Designing a minibinder against a DUF3606 domain-containing protein

The target is a bacterial DUF3606 domain-containing protein: MSKLTTDEREDIPKSKFALPEERKYPIEDKAHARNAKARAAQQAKAGNLSAADKRKVDAKADQVLKGR

The starting binder is: SSARLKRLAEILKPIVEEKKAIIAKLNLSPSDKKTYNVFFETMVEIFANEEGGGDDEEMSDEEFLSITLSDFDEYVEEAKKKAKKASN

Modelled complex:
Amino acid sequence: MSKLTTDEREDIPKSKFALPEERKYPIEDKAHARNAKARAAQQAKAGNLSAADKRKVDAKADQVLKGR
Amino acid sequence: SSARLKRLAEILKPIVEEKKAIIAKLNLSPSDKKTYNVFFETMVEIFANEEGGGDDEEMSDEEFLSITLSDFDEYVEEAKKKAKKASN
């Protein structure tokens, strides 16, 4: 029997993601928050992320980066 | 704090150029290549503009860079996977 499900982190609360519904853009520490901002900028440039969602990602990541 | 992040941004700049050179060689459209490069450029800007928040001494410069470089490599691999789906 195949033992491998991918290493899914479904136990992580949706609040640990900047886009909770998709469990995308983890923001659980400052390194993840920086990555989330950079990826959101890239995805918005690609046309895959709305301006509203980019602002949501940026706002949530900035909360983590400010240490609050 | 801000001096640290700006110093790290300067170290990242030549590395960003290296990653962009890798992207340039991939079988991707010019638009896709530009889009992937935004990721690397934005990361440098986050460090340079003090919005990275990595202000304290909780993490050494080497550890800080290692995390960022791992993120860069992951993104390069994502671009490589997209280029392979283009079936060239």

All structures and effects on binding described here are computed, so they are plausible estimates rather than measurements.

Binder T42, in helix 2, rests against target A38 and A41. What does the replacement T42I do?

Result: The mutant is a far poorer predicted binder, with no reliable placement on the target. The fit against these alanines may be too close for a larger side chain.

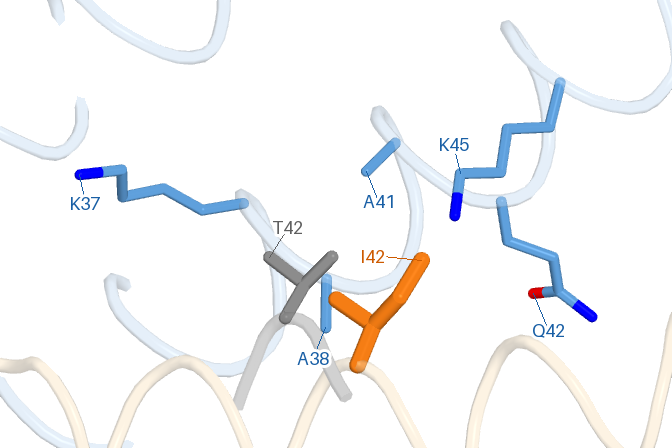
T42I near target A38 and A41, with the old side chain gray, the new one orange and target residues blue. These views use one predicted model apiece and draw its polar contacts as dashes; a bond that most other predictions lack is treated as absent in the text.

Binder loop residues E51 and D55 form salt bridges with target K37 and K30, respectively, though E51 also lies near the target's negative D62. In helix 3, F64 contacts target R34. How do E51I, D55S and F64H fare together?

Result: They are predicted to impair binding, and the pose is uncertain. Losing two salt bridges may outweigh any relief from repulsion.

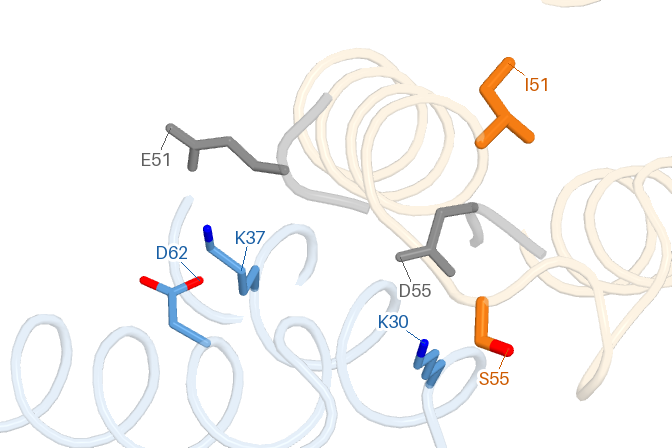
D55S and E51I, overlaid on the earlier pose, with target K30, K37 and D62.

Binder F39, in helix 2, lies across target N35, A38, R39 and Q42. What happens with F39L?

Result: The replacement is computed to be strongly unfavorable, leaving no trustworthy pose. Leucine is also hydrophobic, but probably cannot cover this patch as a flat ring does.

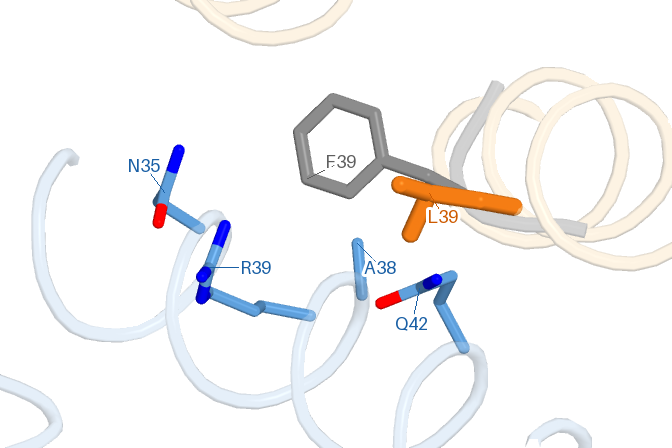
F39L, overlaid on the earlier pose, with target N35, A38, R39 and Q42.

In binder helix 3, E78 makes a salt bridge with target R39. What comes of shortening it with E78D?

Result: This is predicted to be harmless, but is not kept. D78 has no steady contact, while binder D56 pairs with target R34 and the binder's T35 backbone hydrogen-bonds to target Q42, perhaps compensating.

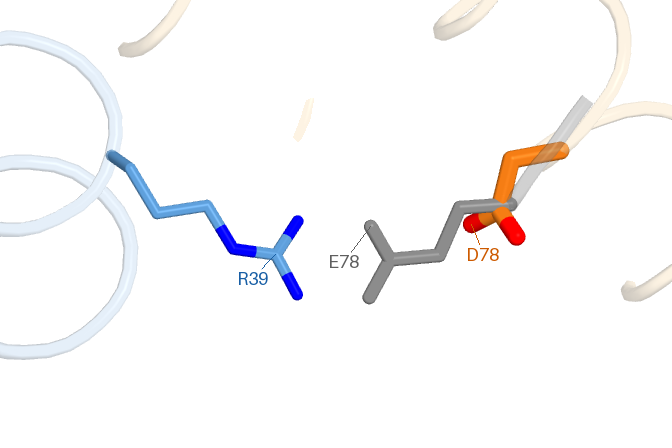
E78D beside target R39.

Binder Y75, also in helix 3, leans on target R39 and Q42 and hydrogen-bonds to the latter. What does Y75K do?

Result: The modelled interaction gets much weaker, with no dependable pose. Lysine gives up the ring and probably brings a repelling charge toward target R39.

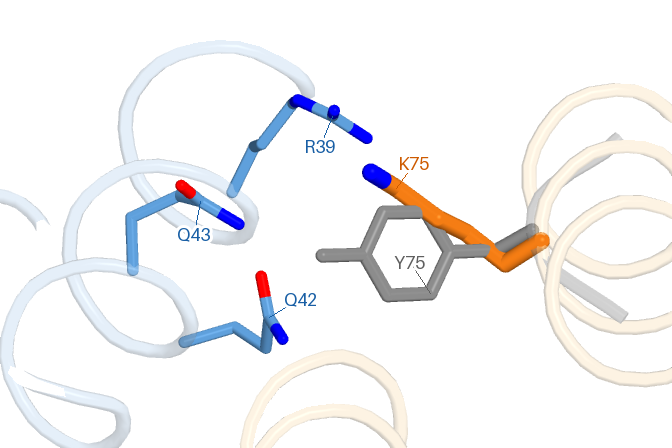
Y75K, overlaid on the earlier pose, with target R39 and Q42.

In binder helix 2, K34 grazes target K45, and V38 contacts target A41, Q42 and K45. What if K34E and V38R are combined with E51V, which replaces the partner of target K37?

Result: Binding is predicted to be greatly impaired, and the placement is unclear. Arginine may crowd or repel target K45, but its effect is not isolated.

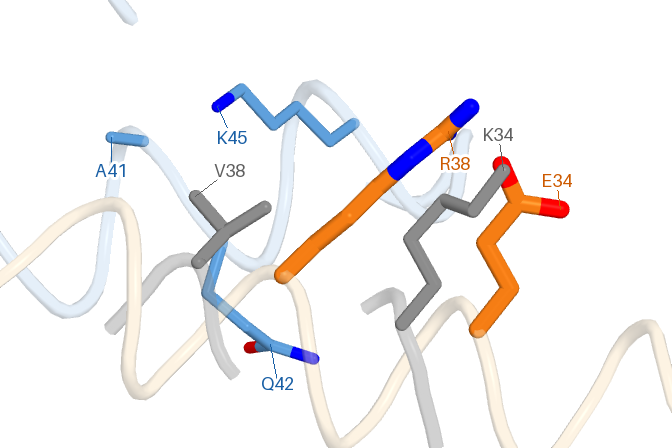
V38R and K34E with target A41, Q42 and K45.

Binder T35, in helix 2, touches target Q42 and A46. In the loop, E51 pairs with target K37 and G53 brushes target L65. How does the mutant with T35H, E51D and G53M compare?

Result: It is a much poorer predicted binder, without a reliable pose. Added bulk or the shorter acid could be responsible.

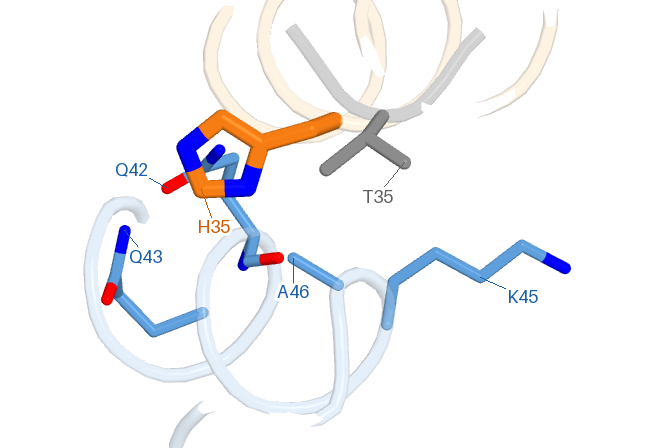
T35H, overlaid on the earlier pose, with target Q42 and A46.

Binder I46, in helix 2, lies against target R34 and K37. What follows from I46D together with E51G and Y75I, which replace partners of target K37, R39 and Q42?

Result: The set is predicted to be very harmful, and no clear pose emerges. One possibility is that I46 covers the hydrocarbon stems of those basic residues, a job aspartate does poorly despite its complementary charge.

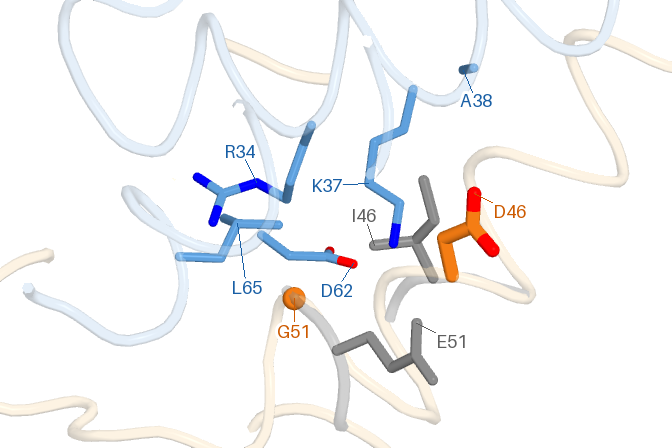
I46D and E51G, overlaid on the earlier pose, with target R34, K37 and D62.

Binder F39 and Y75 both touch target R39 and Q42, while T68 in helix 3 has no steady contact. What do F39Y, T68V and Y75D do together?

Result: Predicted binding is about unchanged, so the start remains the best design so far. Y39 hydrogen-bonds to target N35, and D75 takes over from binder E78 in pairing with target R39. Gains and losses may cancel.

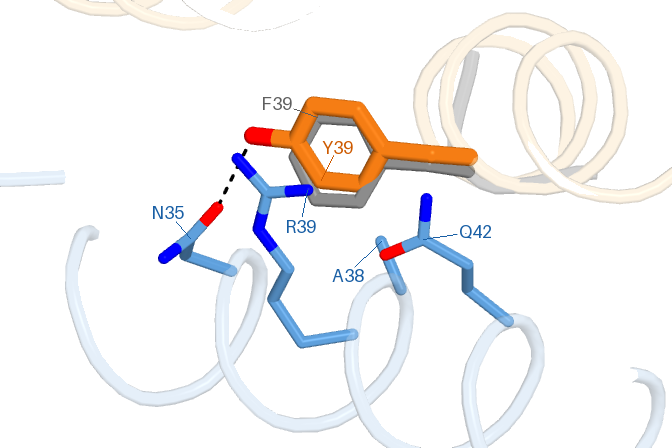
F39Y among target N35, A38, R39 and Q42.

What about Y75D alone, replacing the binder ring that touches target R39 and Q42?

Result: It is predicted to improve binding, and this mutant becomes the best design so far. D75 again displaces binder E78 at target R39. The binder's T35 backbone gains a hydrogen bond to target Q42, while V38 loses touch with target A41. An acid here probably suits the arginine, consistent with the outcome for lysine.

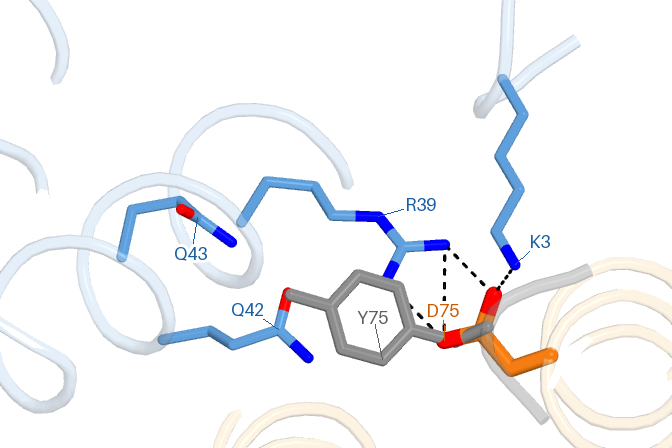
Y75D near target R39 and Q42.

With D75 in place, binder E78 has no steady contact, while F47 in helix 2 and F64 both touch target R34. What is the effect of F47W, F64W and E78Y?

Result: The combination is computed to be highly unfavorable, with no convincing pose. Two tryptophans may overfill the space around target R34.

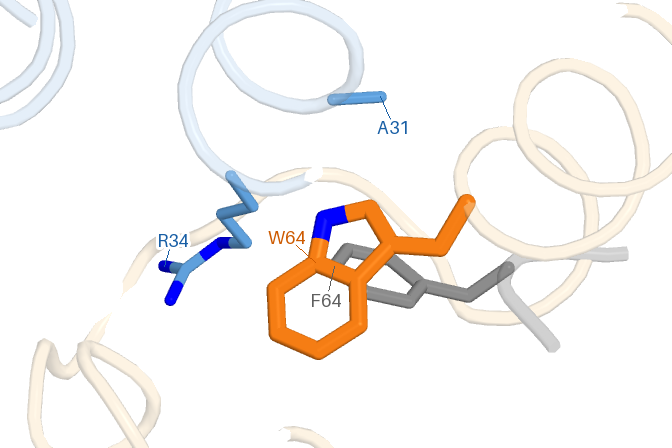
F64W with target A31 and R34.

Binder D56, in the loop, has no steady partner on the target. What happens on lengthening it with D56E?

Result: The modelled interaction gets stronger, and D56E is carried forward. E56 lies along target K30 and forms a salt bridge with target R34, which binder E50 now also rests against. The extra methylene probably supplies the needed reach.

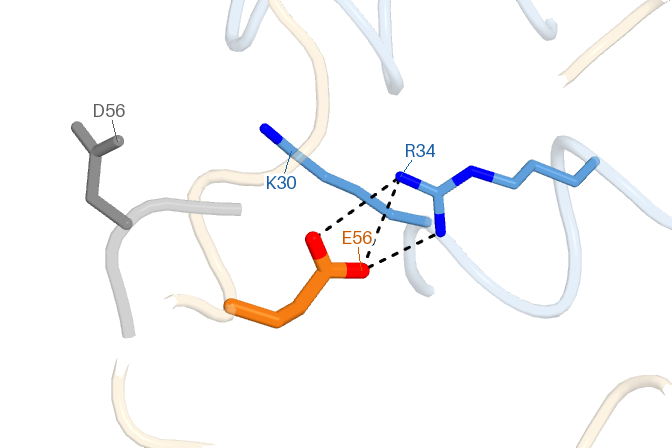
D56E with target K30 and R34, the old binder overlaid on the new pose.

Binder F39 now contacts target A38 and R39. In helix 3, F64 touches target R34 and I67 touches target A31. How do F39Y, F64I and I67P fare?

Result: The mutant is a better predicted binder, and all three replacements are kept. Y39 adds contact with target Q42 and a hydrogen bond to target N35, while binder D71 loses its own bond to that residue. I64 only grazes target R34, and P67 keeps the contact with target A31. The hydroxyl may help, but F39Y also appeared in a neutral mutant and cannot be credited alone.

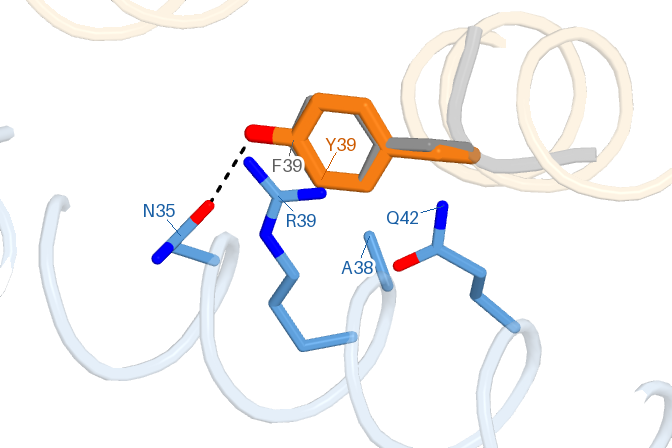
F39Y beside target N35, A38, R39 and Q42.

Binder D71, in helix 3, now only skims target M1, S2 and N35. What does D71I do?

Result: It is computed to be neutral and is not kept. I71 settles against target M1 and N35, and binder E78 pairs with target K3, but Y39 loses contact with target Q42. New contacts need not add up to a gain.

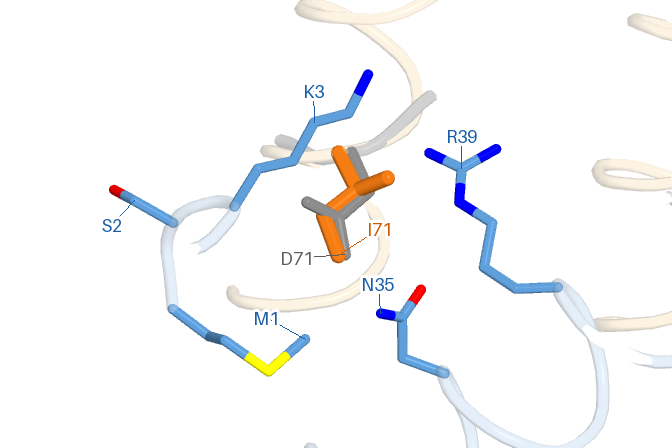
D71I with target M1, S2 and N35.

Binder Y39 hydrogen-bonds to target N35 and covers target A38, R39 and Q42. What comes of Y39E?

Result: It is predicted to impair binding severely, even though E39 forms a salt bridge with target R39 and a hydrogen bond to target Q42. These apparently cannot replace the ring and its contacts with target N35 and A38.

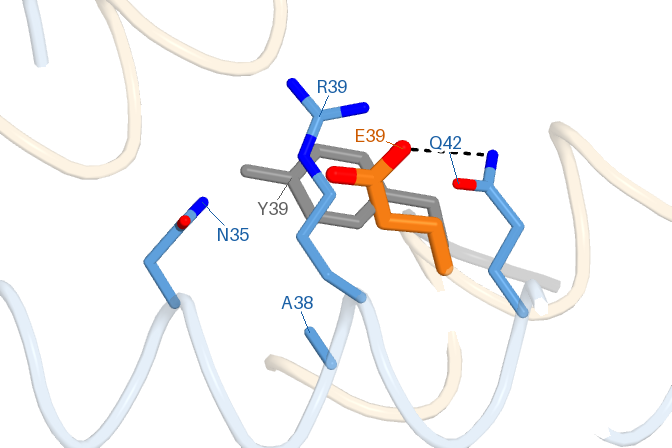
Y39E among target N35, A38, R39 and Q42.

Binder loop residue E50 pairs with target R34 and touches target L65, while I64 grazes the same arginine. What happens when E50G and I64F join Y39K, which replaces the ring over target A38 and R39?

Result: The modelled interaction gets far weaker, and the binder sits differently. K39 contacts target Q42, Q43 and A46 but lies near the positive target R39, while G50 and F64 have no steady contacts. Repulsion and the lost ring and salt bridge may all contribute.

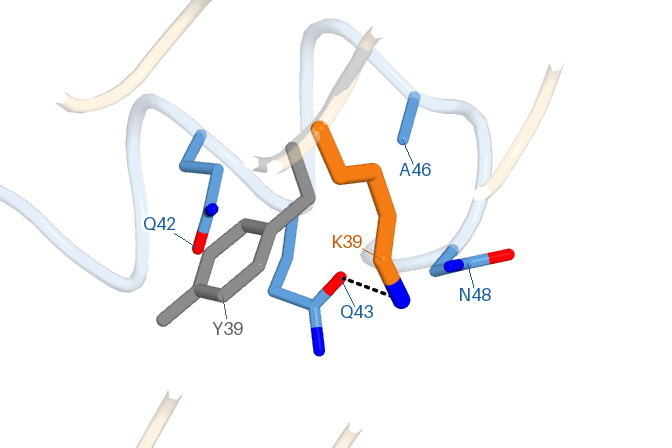
Y39K with target Q42, Q43 and A46, the old binder overlaid on the new pose.

Binder Y39 spans the patch around target N35 and R39, I46 contacts target R34, K37 and A38, and the G53 backbone hydrogen-bonds to target K30. What do Y39W, I46Y and G53D do?

Result: Together they are predicted to be very harmful, and the pose shifts. W39 meets target Q42 and Q43, Y46 loses target R34, and D53 merely brushes target L65. The larger rings may push helix 2 out of position.

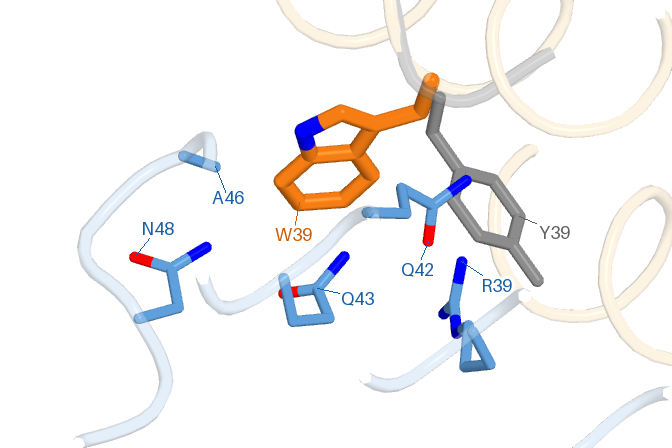
Y39W with target R39, Q42 and Q43, the old binder overlaid on the new pose.

The best design overall carries F39Y, D56E, F64I, I67P and Y75D, and is a far better predicted binder than the start: SSARLKRLAEILKPIVEEKKAIIAKLNLSPSDKKTYNVYFETMVEIFANEEGGGDEEEMSDEEILSPTLSDFDEDVEEAKKKAKKASN

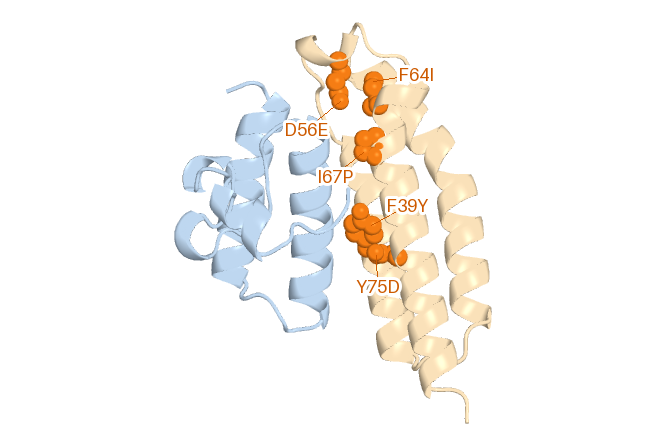
The final complex, with the target pale blue, the binder pale orange and side chains that differ from the start as orange spheres.

The predictions favor a closely fitted, largely uncharged face on binder helix 2. Position 39 is best served by phenylalanine or tyrosine over target A38 and R39, and position 42 by a small residue such as threonine against target A38 and A41. Binder T35 and V38 meet target Q42, while hydrophobic M43, I46 and F47 gather at target R34, though none of these five is tested alone.

Around this face, the predictions favor acids that reach the target's basic residues: binder D75 for target R39, E56 and E50 for target R34, and D55 for target K30. Single replacements support D75 and E56 most directly, while binder positions 71 and 78 tolerate the single changes tried. The predictions argue against lysine at binder position 75, isoleucine at 42, and trading the ring at 39 for leucine or even a salt-bridging glutamate. Less certainly, they disfavor adding bulk along the contact face or stripping acids from the loop.